The target is a bacterial tRNA-specific adenosine deaminase.

Target sequence: MAMADELFYMREALLEARRAADEDEVPVGAVLVKDGAILARAHNRVVQSGDPTAHAEMLAIREGAKKLGAWRLDGCALYVTLEPCAMCAGAAVAARLTRLVFGAHERTTGCCGSVLDLTDAMFLHTVACCGGLMEEECAAPLASYFAKKR

Starting binder sequence: NKIKEEIKETKREMEEEDRKYEEAMANSGGDSEGEVMRIRIIYKRIMKYLKNKLFSLEYKNYMAQ

The predicted pose of the binder on its target:
């Protein structure tokens, strides 16, 4: 994947994170990519949905599966502004994602390398995962959001 | 430049960790599955950190050009 493409997709995920912030949600955004095109865009909706699983990653995976008419997302790459937690990392493995790229590290709950790494944990499927892309830019909306919460 | 030097240094660190892993696996002699698994987990954790550092440096290098 060319760096210019990586940056384009992460910037699109950042736009979704900003929309979450505008909706008073934790500002995490995600895009699902297949064959050089964005298949799904999503952002965190936990509070407004009353759904603890309504993370950007979960919503993007669900929308992508629906659009493809399949449960397997082979050949898809997920771009997300914050390191996935255990639930979302597990969902990426379950969906058979080819690649996962995250921006900011989540040191306390991140399960794509910080606390542990579910993307490469001796399961039958491994997700090729890289983090730290646009890390400062991805962290900034989160820092702003939590500063307002005191 | 400094970013390119950091990239080279990170790649050298990754090569050194590969050597350490190979040596540790050879020295284990296959004593126990637990020990082999522990060596692999430590190696994967260090390599994950270095790979992400390298990815971030490559991004910064791209933006600087």
């Amino acid at each position: 994947m060319a760096m210019a493409d990586e940056l384009f997709y992460m910037r699109e995920a950042l736009l979704e994170a900003r929309r979450a912030a505008d909706e008073d949600e934790v500002p995490v955004g995600a895009v699902l990519v297949k064959d050089g095109a964005i298949l799904a865009r999503a952002h965190n909706r936990v509070v407004q949905s009353g759904d603890p699983t309504a993370h950007a990653e979960m919503l993007a995976i669900r929308e992508g599966a629906k659009k493809l008419g399949a449960w397997r997302l082979d050949g898809c790459a997920l771009y997300v502004t914050l390191e996935p937690c255990a639930m979302c990392a597990g969902a990426a493995v379950a969906a058979r994602l080819t690649r996962l790229v995250f921006g900011a590290h989540e040191r306390t709950t991140g399960c794509c390398g910080s606390v542990l790494d579910l993307t490469d944990a001796m399961f039958l499927h491994t997700v090729a995962c890289c983090g730290g892309l646009m890390e400062e830019e991805c962290a900034a909306p989160l820092a702003s959001y939590f500063a307002k919460k005191r | 430049n400094k970013i390119k030097e950091e990239i080279k240094e990170t790649k050298r660190e990754m090569e050194e960790e590969d050597r350490k892993y190979e040596e540790a696996m050879a020295n284990s002699g296959g004593d126990s599955e637990g020990e082999v698994m522990r060596i692999r987990i430590i190696y994967k954790r260090i390599m994950k950190y270095l790979k992400n550092k390298l990815f971030s440096l490559e991004y910064k290098n791209y933006m600087a050009q």

All structures and outcomes here come from computational prediction, and no binding was measured.

Relative to the starting binder, our first reference, is the R45V+Y59L mutant predicted to bind more tightly or more loosely?

Result: Far more loosely. In the binder's second helix, R45 grazes the target's G113, S114 and V115, while Y59 rests against the target's M3, L7, L133 and M134 and hydrogen-bonds to E137. The mutant cannot be placed reliably on the target, and neither mutation can be blamed alone.

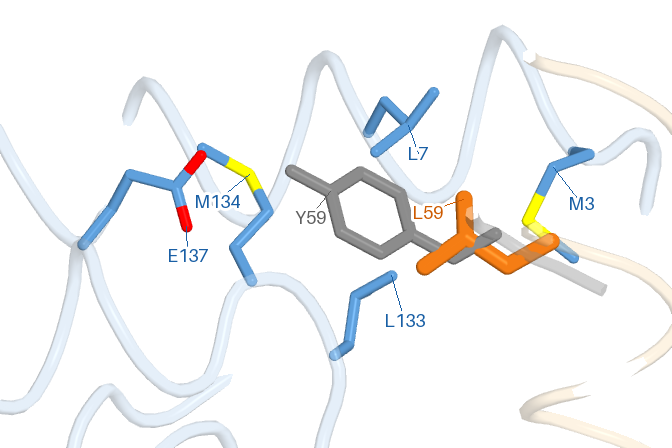
Y59L near target M3, L7, L133, M134 and E137, with the old side chain gray, the new one orange and target residues blue. Here and below, any dashes link polar atoms that lie close in one sampled model; only those that persist from model to model count as bonds in the text.

How is the K60F mutant expected to bind compared with the reference?

Result: Much more weakly. Binder K60 has no consistent partner on the target, yet phenylalanine here leaves the binding arrangement uncertain. The contacts do not explain the loss.

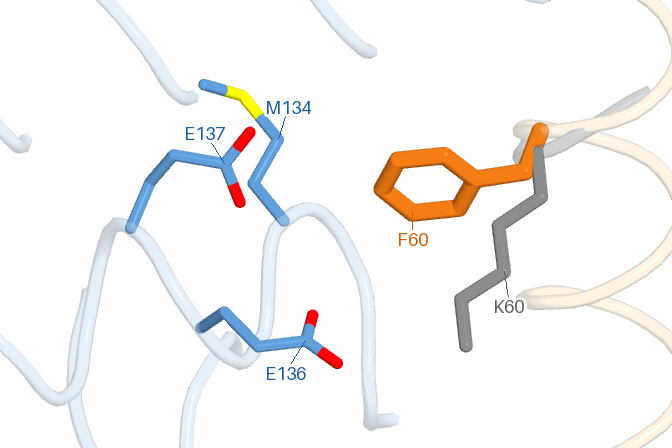
K60F, overlaid on the earlier pose, near target M134, E136 and E137.

Which is predicted to bind more strongly, R45Q+F55E or the reference?

Result: The reference, by far. Binder F55 lies against the target's M3, E6, V101, C130 and L133, and the mutant finds no dependable pose. A charged glutamate plausibly suits this mostly nonpolar patch poorly, though R45Q may contribute.

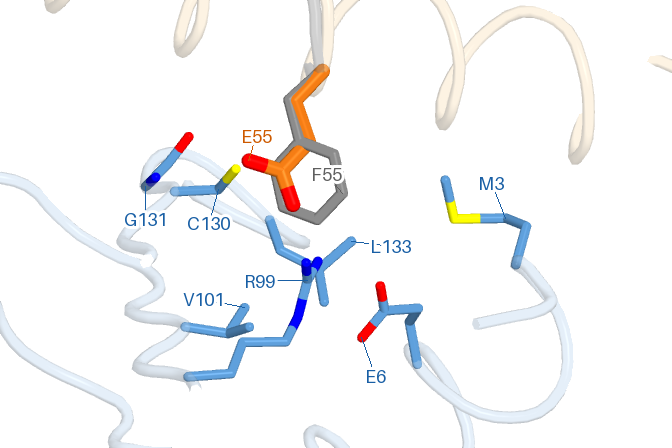
F55E, overlaid on the earlier pose, near target M3, E6, V101, C130 and L133.

Following K48I+E58T, how does predicted binding compare with the reference?

Result: It is comparable. Binder K48 forms a salt bridge with target D117, whereas isoleucine simply leans on G113 and D117. Binder T58 sits more firmly against target M3 than E58 did, while F55 loses that contact. The binder's K44 and K51 gain hydrogen bonds to the backbone of target D120 and C129, respectively. Gains and losses may cancel, and the reference stays.

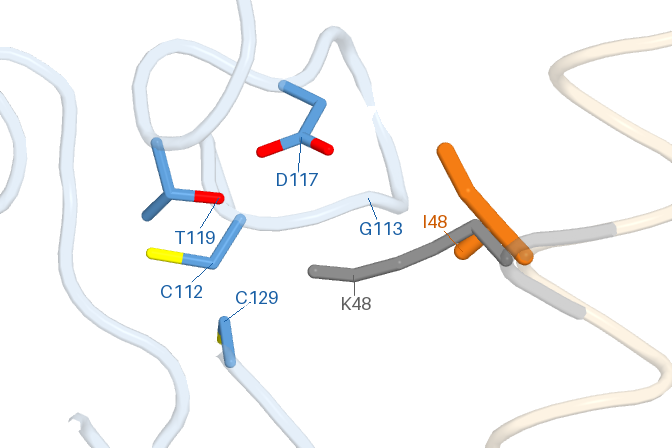
K48I near target G113, D117 and C129.

Which way does predicted affinity move with R45K?

Result: Nowhere; it stays about level. Lysine gives up arginine's faint contact with target G113, S114 and V115, and binder K44 fits less closely against target D120. Arginine's touch apparently adds little, and the mutation is not kept.

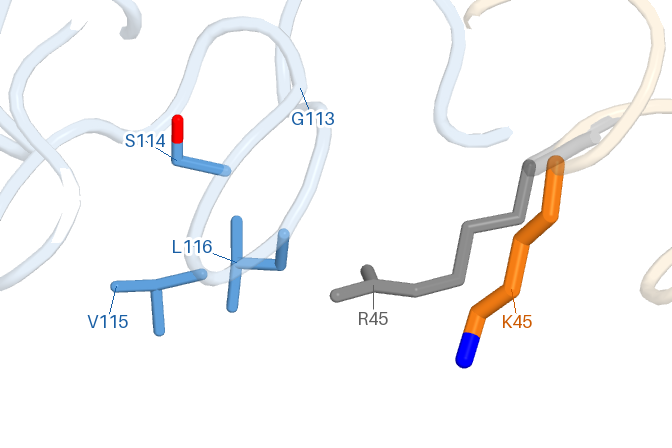
R45K near target G113, S114, V115 and L116.

Is the E58R+Y59W mutant predicted to be a tighter or a looser binder than the reference?

Result: Tighter, and it becomes the reference. Binder position 58 only brushes target M3, before and after. W59 retains the target's M3, L133 and M134, loses L7, and trades the hydrogen bond to E137 for one to the G132 backbone. Binder M63 picks up L7, while K44 and F55 lose close contact with target D120 and M3, respectively. The new contacts may help, but neither mutation is tested alone.

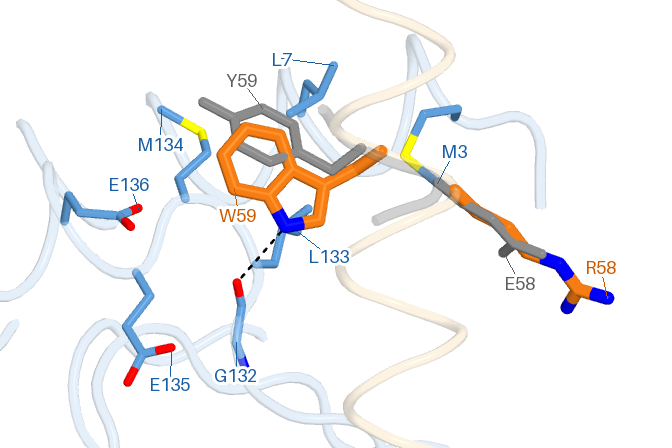
E58R+Y59W near target M3, L7, G132, L133 and M134.

How is the F55I+Y62W mutant expected to bind compared with the new reference?

Result: Much more weakly. In the reference, binder F55 covers the target's V101, C130 and L133, and binder Y62 covers M3, A4 and L7 on the target's first helix. Reshaping both side chains leaves no trustworthy model of the complex, and this mutant cannot separate their effects.

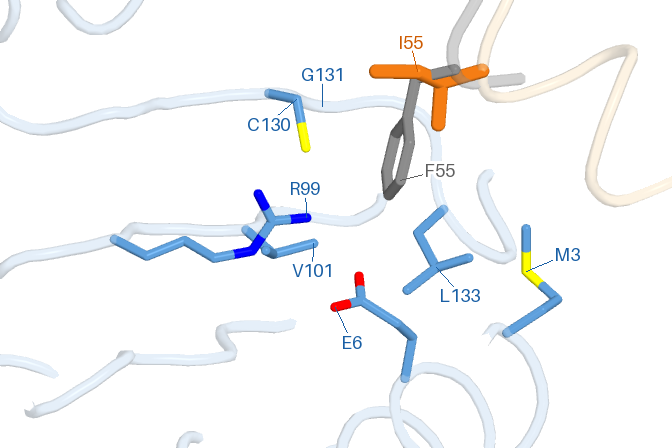
F55I near target V101, C130 and L133.

Which is predicted to bind more strongly, K48R+R58Y or the reference?

Result: Neither; they look equivalent. Binder R48 preserves lysine's contact with target G113 and its salt bridge with D117. It loses a hydrogen bond to the C112 backbone but gains bonds to T119 and the C129 backbone. Binder Y58, like R58, hardly reaches target M3. Extra hydrogen bonds need not bring an advantage, and the reference stays.

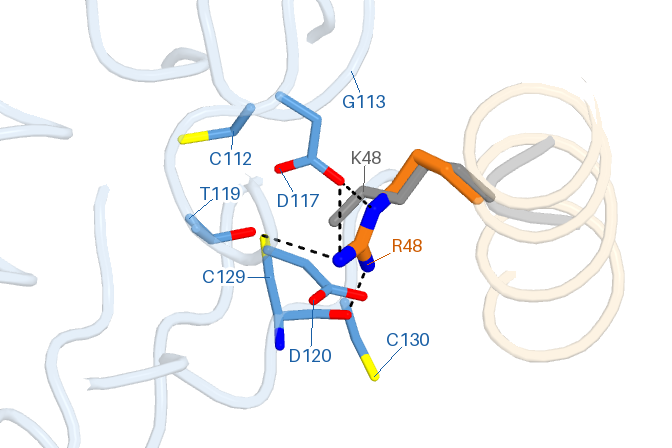
K48R near target C112, G113, D117, T119 and C129.

Following N52D, how does predicted binding compare with the reference?

Result: It is better, and N52D is carried forward. Binder N52 touches target G131 and hydrogen-bonds to its backbone. Aspartate does the same, and also lies against and hydrogen-bonds to target H105. A carboxylate is a good partner for a histidine ring, which probably explains the gain even though binder K48 loses its salt bridge with target D117.

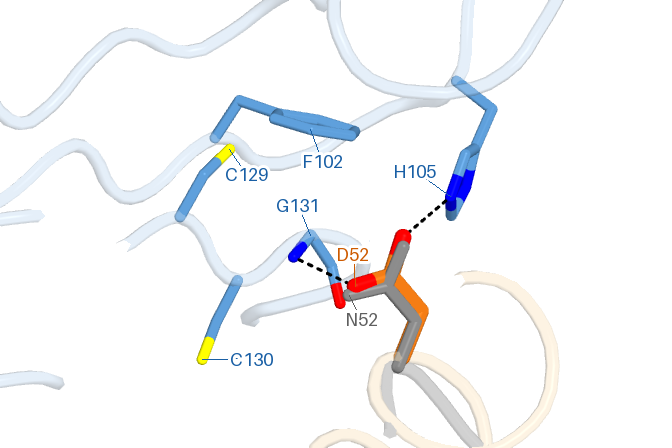
N52D near target H105 and G131.

Which way does predicted affinity move with F55I alone?

Result: Sharply downward. Binder I55 keeps target C130 but loses V101 and L133. Being hydrophobic seems insufficient here, since the shorter, branched side chain does not span the patch as the flat ring does.

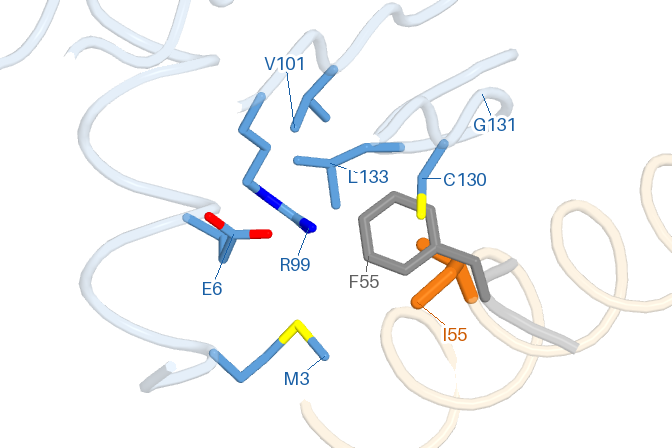
F55I near target V101, C130 and L133.

Is the F55H+K60R mutant predicted to be a tighter or a looser binder than the reference?

Result: Far looser. Binder H55, smaller and more polar than phenylalanine, holds on to target C130 but not V101 or L133. Binder K60 forms a salt bridge with target E136 in this reference, and arginine only skims that residue. Either loss could matter.

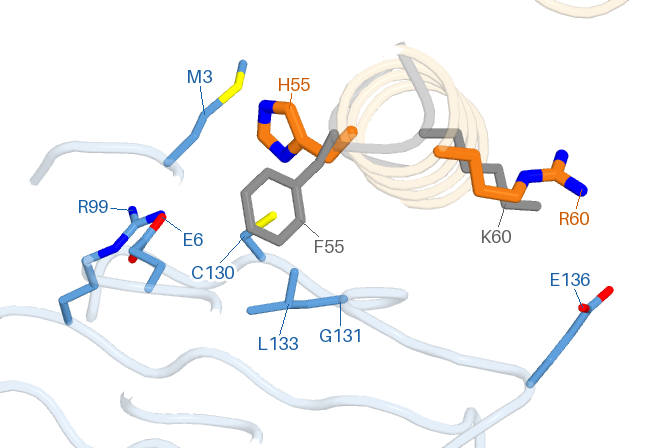
F55H+K60R near target C130, L133 and E136.

How is the R45L+W59A mutant expected to bind compared with the reference?

Result: More tightly, so it becomes the reference. Binder L45 replaces arginine's hydrogen bond to the target's V115 backbone with snug contact against G113 and L116. Binder A59 keeps only target M3, surrendering L7, L133, M134 and the bond to G132. Binder K48 shifts its close contact from target G113 to C129. Leucine's nonpolar fit may drive the gain, although that is not isolated. In this setting, position 59 can do without a large ring.

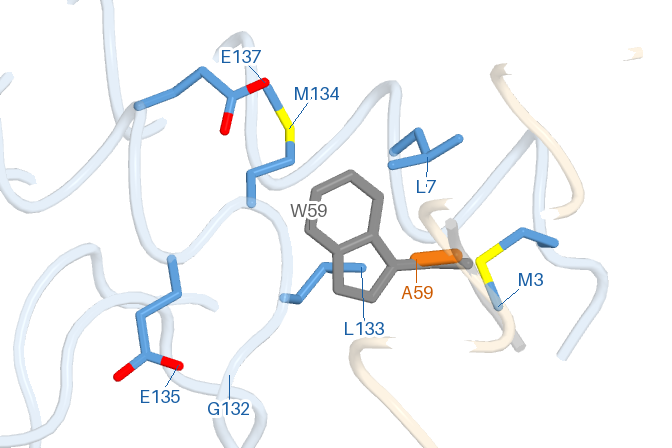
W59A near target M3, L7, G132, L133 and M134.

Which is predicted to bind more strongly, F55Q or the new reference?

Result: The reference, by a wide margin. With glutamine in place of the binder ring that covers target V101, C130 and L133, no convincing pose emerges. This single mutation supports the idea that the patch needs a broad, nonpolar partner.

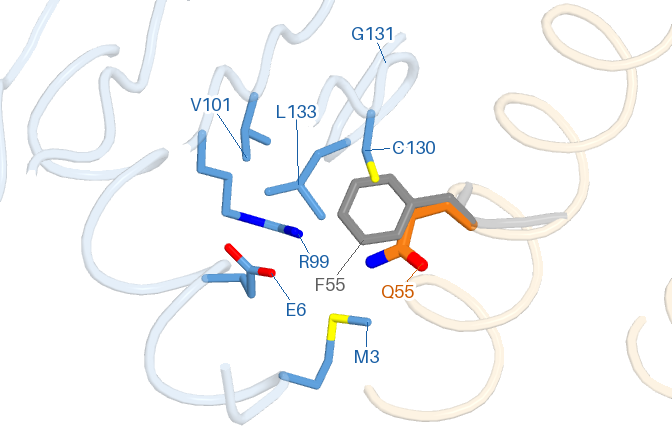
F55Q, overlaid on the earlier pose, near target V101, C130 and L133.

Following K44R+Y62L, how does predicted binding compare with the reference?

Result: It is worse. Binder R44 maintains the salt bridge with target D120 and adds a hydrogen bond to its backbone. However, binder L62 reaches only target M3 and A4, missing L7, and binder M37 comes away from target M122. The lost nonpolar contacts may outweigh the added bond.

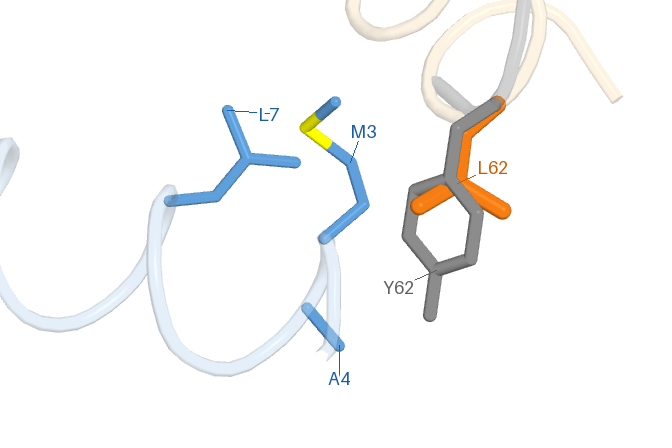
Y62L near target M3, A4 and L7.

Which way does predicted affinity move with D52S+Y62I?

Result: Steeply downward. Binder S52 still bonds to the target's G131 backbone but loses H105, and binder I62 retains target M3 without A4 or L7. Binder L45 also leaves target L116. New links from binder K48 to target D117 and T119, and from binder F55 to target E6, apparently fail to compensate. Either mutation, or both, could be responsible.

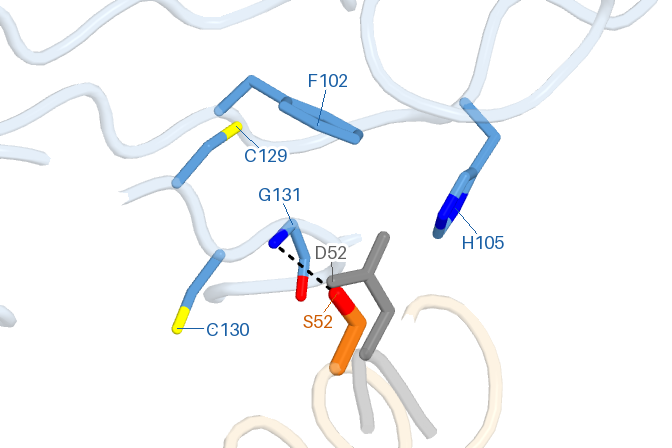
D52S near target H105 and G131.

Is the K44E mutant predicted to be a tighter or a looser binder than the reference?

Result: Much looser. Reversing the charge removes the salt bridge with target D120, and binder E44 finds no stable partner, probably because the two acids repel. The binder's M37 and L45 also lose hold of target M122 and G113, respectively.

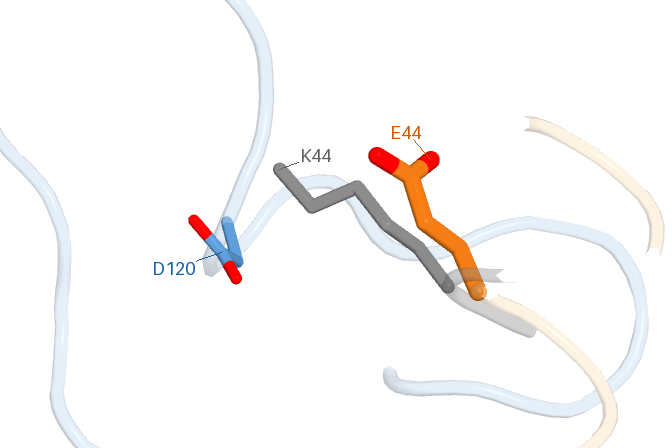
K44E near target D120.

The best design is the reference established by R45L+W59A. It differs from the start by R45L+N52D+E58R+Y59A and is predicted to bind far better, with a confidently modelled interface.

Final binder sequence: NKIKEEIKETKREMEEEDRKYEEAMANSGGDSEGEVMRIRIIYKLIMKYLKDKLFSLRAKNYMAQ

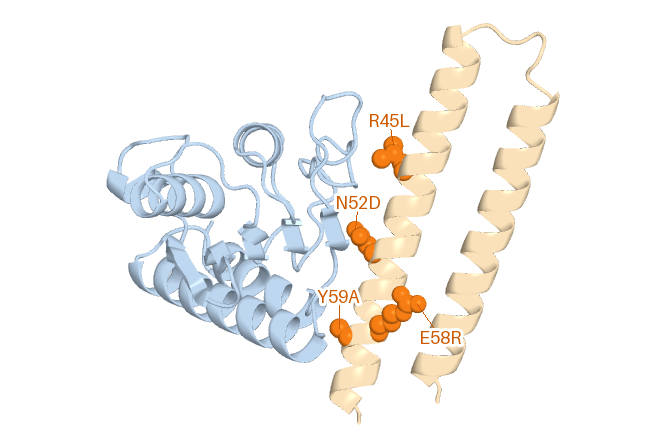
The final complex, with the target pale blue, the binder pale orange and side chains that differ from the start as orange spheres.

The predictions favor a binder whose second helix combines nonpolar contacts with well-placed charges. The clearest preferences are phenylalanine at 55 over target V101, C130 and L133, aspartate at 52 beside target H105 and G131, and a positive side chain at 44 facing target D120.

Evidence from paired mutations also favors leucine at 45 against target G113 and L116, and tyrosine at 62 across target M3, A4 and L7. The binder's M37, S56, K60 and M63 extend the modelled interface to target M122, G132, E136 and L7, respectively. Binder positions 48 and 58 appear tolerant, and alanine can suffice at 59.

The predictions argue against smaller or polar replacements at 55, a negative charge at 44 and phenylalanine at 60. Less certainly, they discourage giving up the tyrosine at 62 or the contact with target H105.